The target is a helix-turn-helix domain-containing protein from Bacteroidota: MKSDRVCIFPKDVQRITGRSERYGRLLLHQIRKHFDKEPHHFITPEEFAEYTGLNIETVKEFLID

The starting binder is a nanobody: QVQLVESGGGLVQAGGSLKVSCAASGRDSVLIVMAWFRQAPGKEREFVSGINLTGRTYYADSVKGRFTISRDNTKNTVSLQMDSLKPEDTAVYYCAAALRYYKDVDSEGNYDYWGQGTQVTVSS

This is the structural model for those sequences.
């Protein structure tokens, strides 16, 4: 695949949603719970897109190195 | 958990307008989709409109062009502006919220929280 980002962090959620970094931490915590992940596990762009209903290509456009 | 409280229902003449609102309380959940359903007497509850966390909107064909859904994530509210109302729009309007997105936004089984409903009556 063309994307090399494998993880979504709170700052990414902030860029995607226009909400706070705290909002991003809350959303990622909620997504981890949904996928039965541990608190230290990363959330992939694919998991984030599936959970939120956002287009995966749009999500990846916000992943800034 | 999350509690949803509707307001703004009432009696209005056909051709009139009414706005219903829904306030969500609860602090530990992000609501991915918020929506309105309605149930007329003797009928099954049906989808009216929905809105996701980034503002994408969904409408049942029967209300397109007449109803406008909006969302204020800062205040955790969703509103439905209903214009050009018809007697067929008479129903109890329910606010609903989902913790995640499902492709079938019009399926009531995909919603985790429900309000008590607010009555909208459109007289001829």

The site is mostly helical. Target Tyr23, Leu26, Leu27 and Gln30 meet the binder's CDR1 loop, while target Thr17, Thr52 and Leu54 meet CDR2. CDR3 lies along target His34 and the stretch from Glu50 to Gly53. Numbering is sequential along each chain, with no antibody scheme. All structures and outcomes here are model predictions, untested by experiment.

## Design 1

The starting binder is the first template. Its Ile32 rests against target Tyr51 and Thr52, while its Tyr101 contacts target Thr52 and Gly53 and shares a backbone hydrogen bond with Tyr51. What does I32D+Y101G do?

Result: A large predicted loss, with no reliable placement of the binder. Adding charge at a nonpolar contact and removing an aromatic ring could each be responsible.

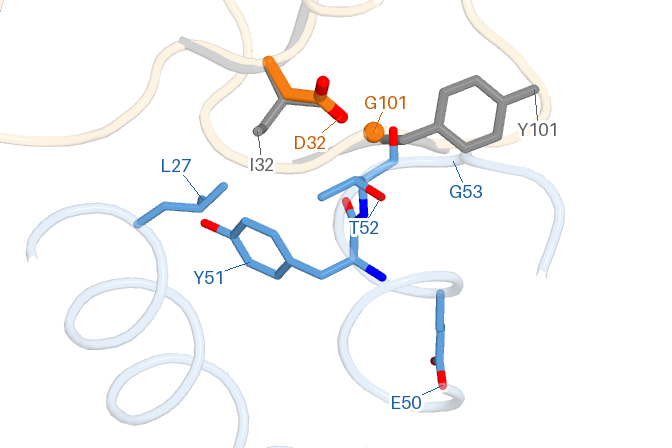
I32D+Y101G laid onto the template's pose near target Tyr51, Thr52 and Gly53, with old side chains gray, new ones orange and target residues blue. Only one of the repeated predictions is pictured each time, with dashes for its possible hydrogen bonds; the discussion ignores those that don't recur across predictions.

## Design 2

Binder Arg100 contacts target Tyr51, hydrogen-bonds to His34 and the Glu50 backbone, and forms a salt bridge with Glu50. Binder Ile32 touches target Tyr51 and Thr52. How does I32V+R100K fare?

Result: This is a predicted gain, and it becomes the template. Val32 keeps the same partners, and Lys100 lies against target His34 and Tyr51 without arginine's polar bonds. Those bonds appear dispensable, but the contacts do not explain the gain, and neither mutation can be credited alone.

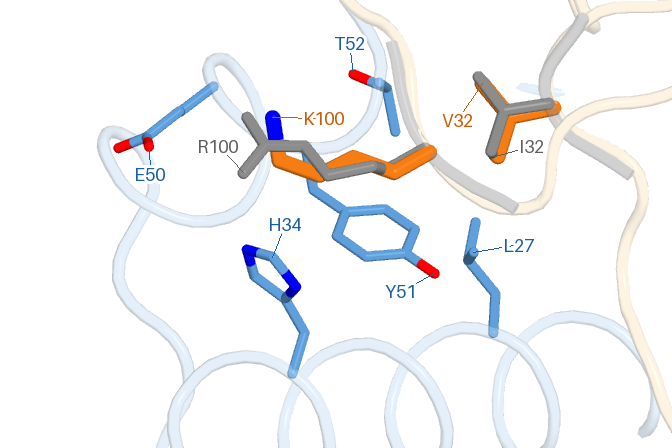
I32V+R100K beside target His34, Glu50, Tyr51 and Thr52.

## Design 3

In CDR2, Thr54 leans on target Leu54. What follows from T54V?

Result: The mutation brings a predicted gain and joins the template. Val54 contacts target Thr17 as well as Leu54, and binder Leu53 now reaches Leu54 too. Exchanging a hydroxyl for a methyl probably suits this nonpolar patch while adding little bulk.

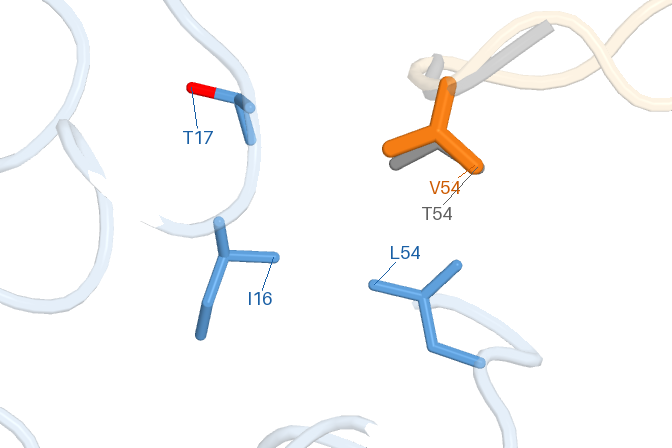
T54V beside target Ile16, Thr17 and Leu54.

## Design 4

The backbone of Leu99, in CDR3, hydrogen-bonds to target Tyr51. What is the effect of L99D?

Result: A large predicted loss. Asp99 keeps that bond and makes another from its backbone to target Gln30, so the contacts offer no explanation. Leucine may support the loop, or the new charge may be costly to shield from water.

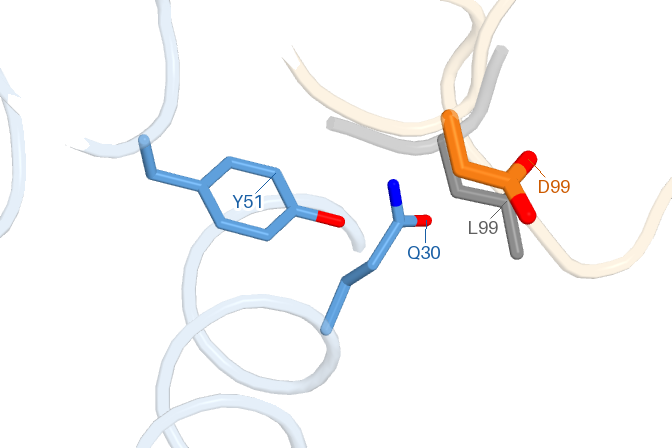
L99D with target Gln30 and Tyr51.

## Design 5

Ser29 in CDR1 only grazes target Leu26 and Gln30. How does S29T compare?

Result: The prediction is essentially unchanged, and the template keeps serine. Thr29 brushes target Gln30, and binder Asp28 gains a salt bridge to target Arg22 without evident benefit. This peripheral position seems to have room for an extra methyl.

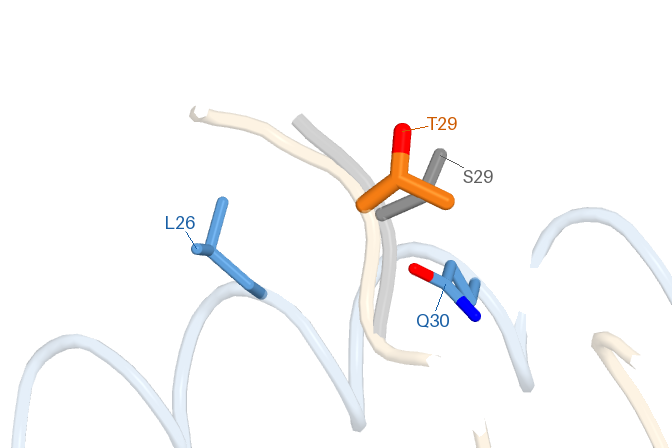
S29T near target Leu26 and Gln30.

## Design 6

Val30 in CDR1 nestles among target Tyr23, Leu26 and Leu27, with its backbone hydrogen-bonded to Gln30. What happens with V30M?

Result: The predicted loss is large. Met30 keeps the same partners, but binder Leu53 loses touch with target Leu54. The longer side chain may shift how the binder sits, loosening the CDR2 contact.

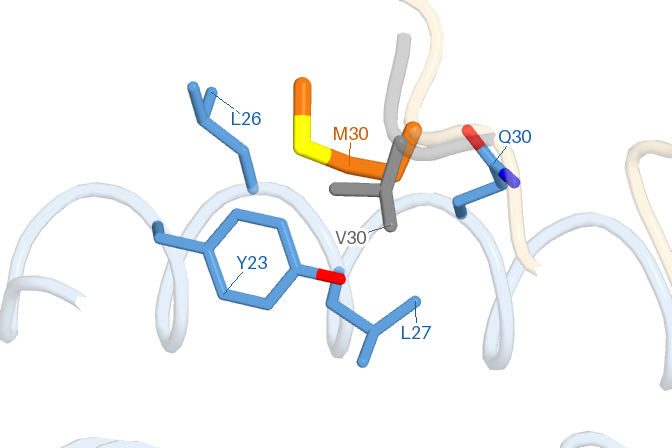
V30M among target Tyr23, Leu26, Leu27 and Gln30.

## Design 7

Gly109 in CDR3 makes no lasting contact with the target. What does G109S do?

Result: The design is about level with the template, which stays. Ser109 also remains off the interface, which probably explains the indifference.

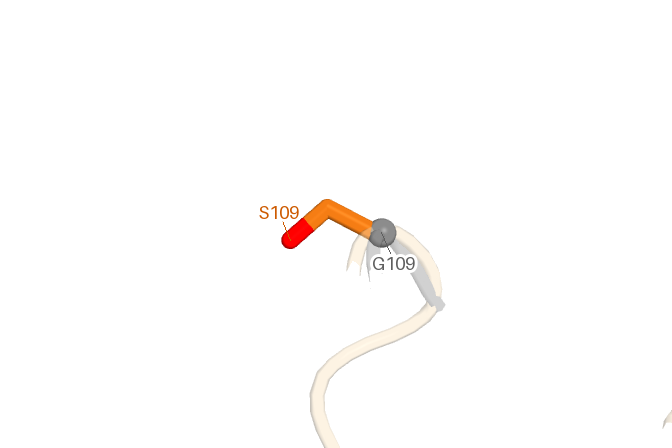
G109S, with no target residue close enough to draw.

## Design 8

Binder Tyr101 pairs its backbone with that of target Tyr51 and lies over Thr52 and Gly53. Its CDR3 neighbor Tyr102 has no consistent target partner. How does Y101W+Y102N fare?

Result: A predicted loss. Trp101 preserves the contacts and Asn102 adds none, leaving the cause unclear. The larger ring may fit less well, or Tyr102 may help shape the loop.

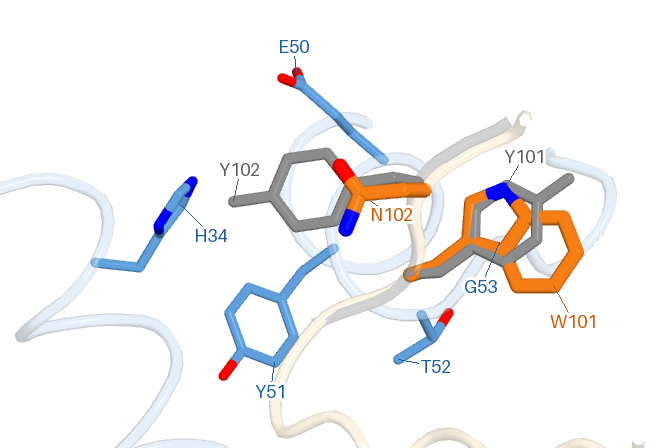
Y101W+Y102N near target Tyr51, Thr52 and Gly53.

## Design 9

Asn52 in CDR2 lightly touches target Leu54. What comes of N52Y?

Result: It produces a large predicted loss. The tyrosine finds no stable partner, binder Leu53 loses target Thr52 and Leu54, and framework Asn73 loses a hydrogen bond to target Arg19. The bulky ring probably displaces CDR2.

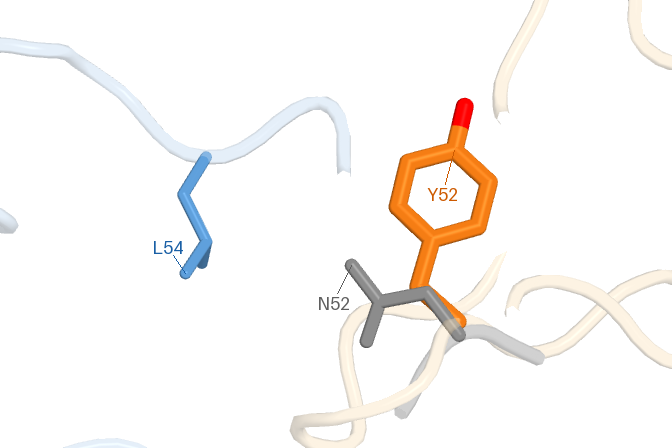
N52Y near target Leu54.

## Design 10

Lys100 in CDR3 lies against target His34 and Tyr51. What is the effect of K100W?

Result: A large predicted loss follows. Trp100 touches the same residues, but binder Leu53 parts from target Leu54. A rigid ring may be harder to seat here than the flexible chain of lysine or arginine.

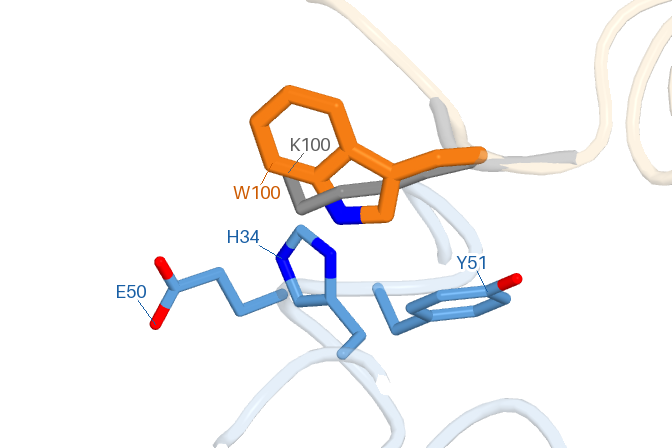
K100W beside target His34, Glu50 and Tyr51.

## Design 11

Binder Ser29 skims target Leu26 and Gln30, and binder Val54 sits against target Thr17 and Leu54. How does S29I+V54Q compare?

Result: The pair gives a large predicted loss. Ile29 only brushes target Gln30. Gln54 keeps target Leu54 but trades Thr17 for a hydrogen bond to the Ile16 backbone. Elsewhere, binder Asp28 reaches target Leu26, and the binder's Asn73 backbone bonds to target Arg19. A polar group at position 54 is a plausible cause, consistent with design 3, though S29I may contribute.

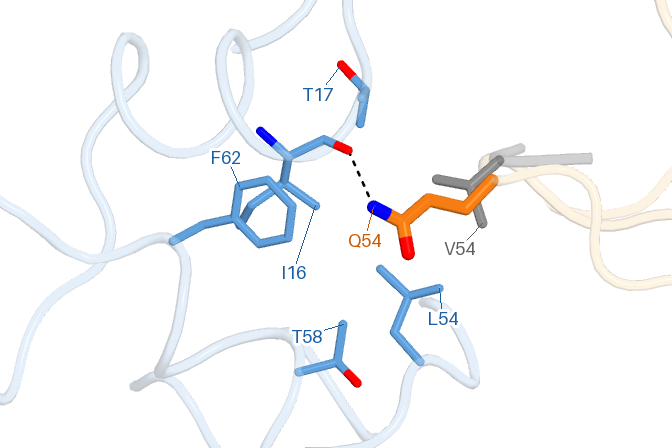
V54Q near target Ile16, Thr17 and Leu54.

## Design 12

Binder Ser29 is in marginal contact with target Leu26 and Gln30. Binder Tyr101 covers target Thr52 and Gly53 and bonds to the Tyr51 backbone. What does S29N+Y101L do?

Result: A large predicted loss, and the binding arrangement becomes uncertain. Leucine may be a poor substitute for the flat ring, but its effect cannot be separated from that of S29N.

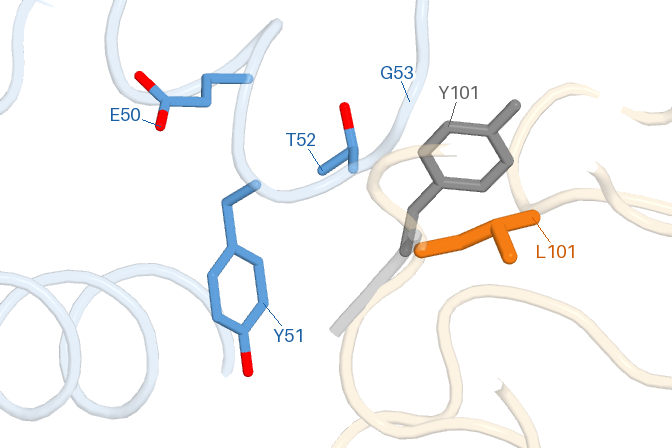
Y101L with target Glu50, Tyr51, Thr52 and Gly53.

## Design 13

In CDR1, Val30 meets target Tyr23, Leu26 and Leu27, while binder Ser29 grazes the edge of that patch. What happens with S29K+V30T?

Result: The predicted loss is large, with no dependable pose to inspect. Threonine has roughly valine's shape, so its hydroxyl may be unwelcome on this hydrophobic surface. The new lysine could also interfere.

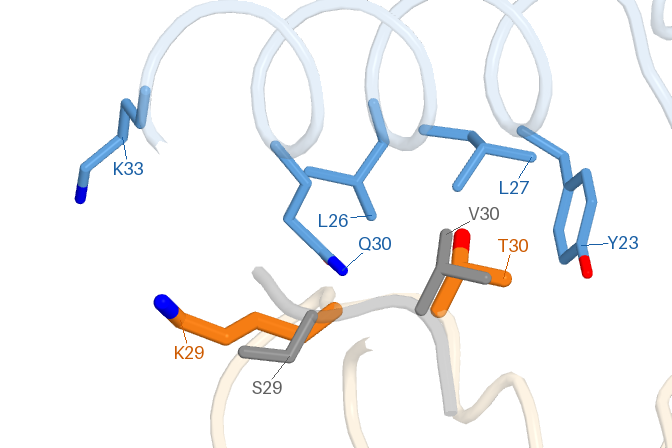
S29K+V30T laid onto the template's pose near target Tyr23, Leu26, Leu27, Gln30 and Lys33.

## Design 14

Leu53 in CDR2 spans target Thr17, Thr52 and Leu54. How does L53N fare?

Result: This mutation alone causes a large predicted loss, and the binder can no longer be placed reliably. Asparagine is similar in size but polar, suggesting that leucine's hydrophobic character matters.

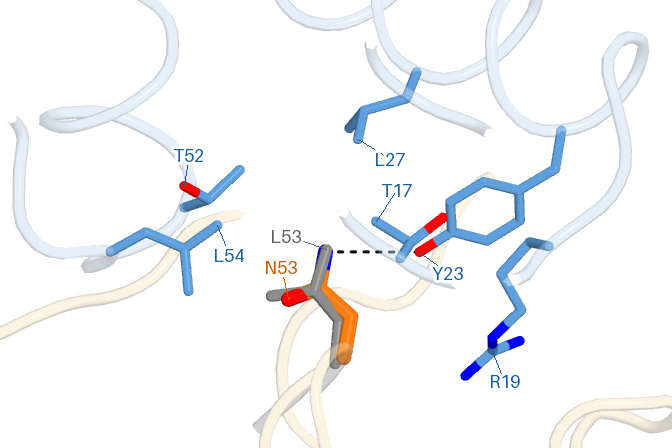
L53N among target Thr17, Thr52 and Leu54.

## Design 15

Binder Val30 contacts target Tyr23, Leu26 and Leu27, and binder Leu53 contacts target Thr17, Thr52 and Leu54. What follows from V30H+L53V?

Result: A large predicted loss, without a well-defined complex. Histidine adds bulk and polarity while valine shortens the reach of position 53, and either might spoil the fit.

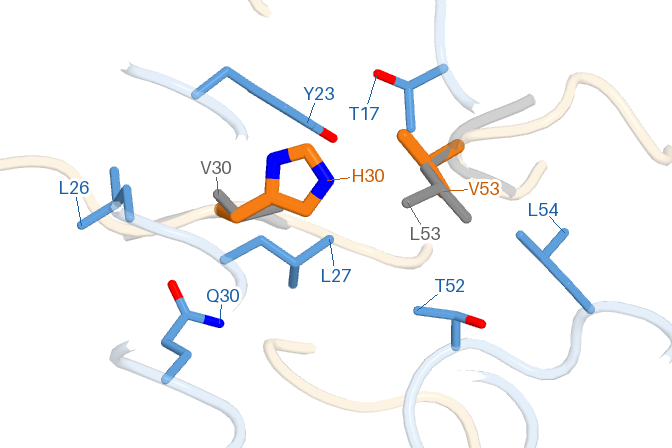
V30H+L53V laid onto the template's pose near target Thr17, Tyr23, Leu27, Thr52 and Leu54.

## Design 16

Asp28 in CDR1 just reaches target Leu26 and Gln30, while binder Leu53 rests on target Thr17, Thr52 and Leu54. What is the effect of D28Y+L53T?

Result: The design shows a large predicted loss and no trustworthy pose. A shorter, more polar residue at position 53 is a likely cause given design 14, although D28Y is not tried alone.

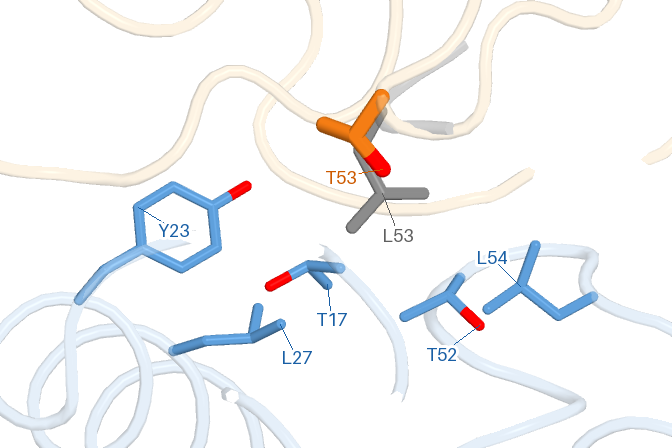
L53T laid onto the template's pose near target Thr17, Thr52 and Leu54.

## Design 17

Val32 in CDR1 touches target Tyr51 and Thr52. How does V32T compare?

Result: There is no appreciable predicted change, so valine stays. Thr32 keeps the same partners, suggesting that a compact branched shape is enough here, even with a hydroxyl.

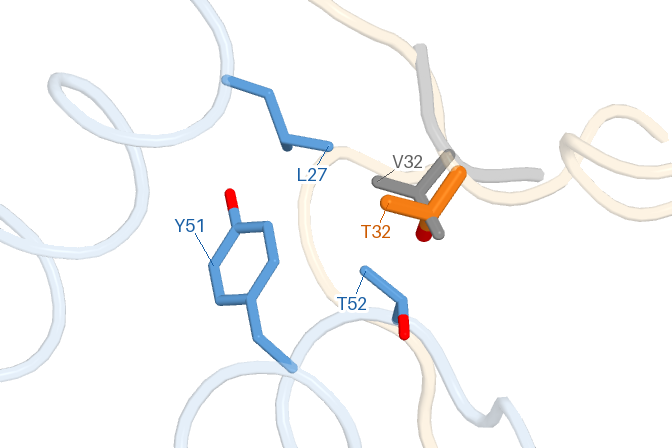
V32T beside target Leu27, Tyr51 and Thr52.

## What the predictions favor

The best overall is design 3, carrying I32V+T54V+R100K: QVQLVESGGGLVQAGGSLKVSCAASGRDSVLVVMAWFRQAPGKEREFVSGINLVGRTYYADSVKGRFTISRDNTKNTVSLQMDSLKPEDTAVYYCAAALKYYKDVDSEGNYDYWGQGTQVTVSS

It shows a large predicted gain over the start, and its interface is modelled with moderate confidence.

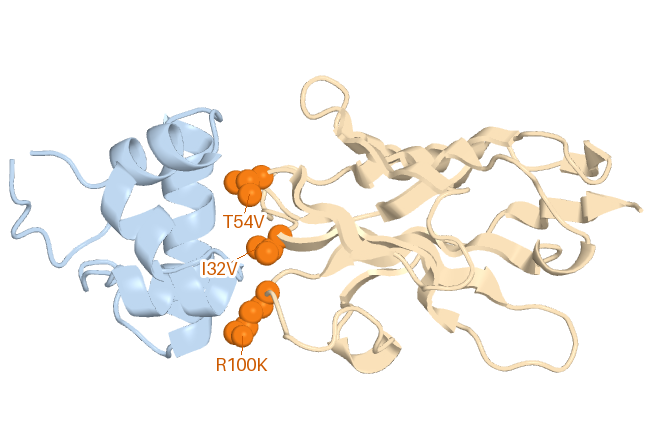
The final complex, with the target pale blue, the binder pale orange and the side chains that differ from the start as orange spheres.

The predictions favor modestly sized hydrophobic side chains at the heart of the interface. Binder Val30 suits target Tyr23, Leu26 and Leu27, while binder Leu53 and Val54 together cover target Thr17, Thr52 and Leu54. Binder position 32 accepts either valine or threonine against target Tyr51 and Thr52.

In CDR3, they favor leucine at 99, a flexible lysine at 100 beside target His34 and Tyr51, and tyrosine at 101, although that tyrosine is only ever replaced alongside another mutation. Backbone hydrogen bonds to target Gln30 and Tyr51, and framework Asn73 against target Arg19, complete the modelled interface.

The predictions disfavor extra bulk at binder positions 30, 52 and 100, aspartate at 99, and polar residues at 53 and probably at 30 and 54. Additional hydrogen bonds and salt bridges bring no predicted gain in these designs, so close nonpolar fit appears to matter more to this target.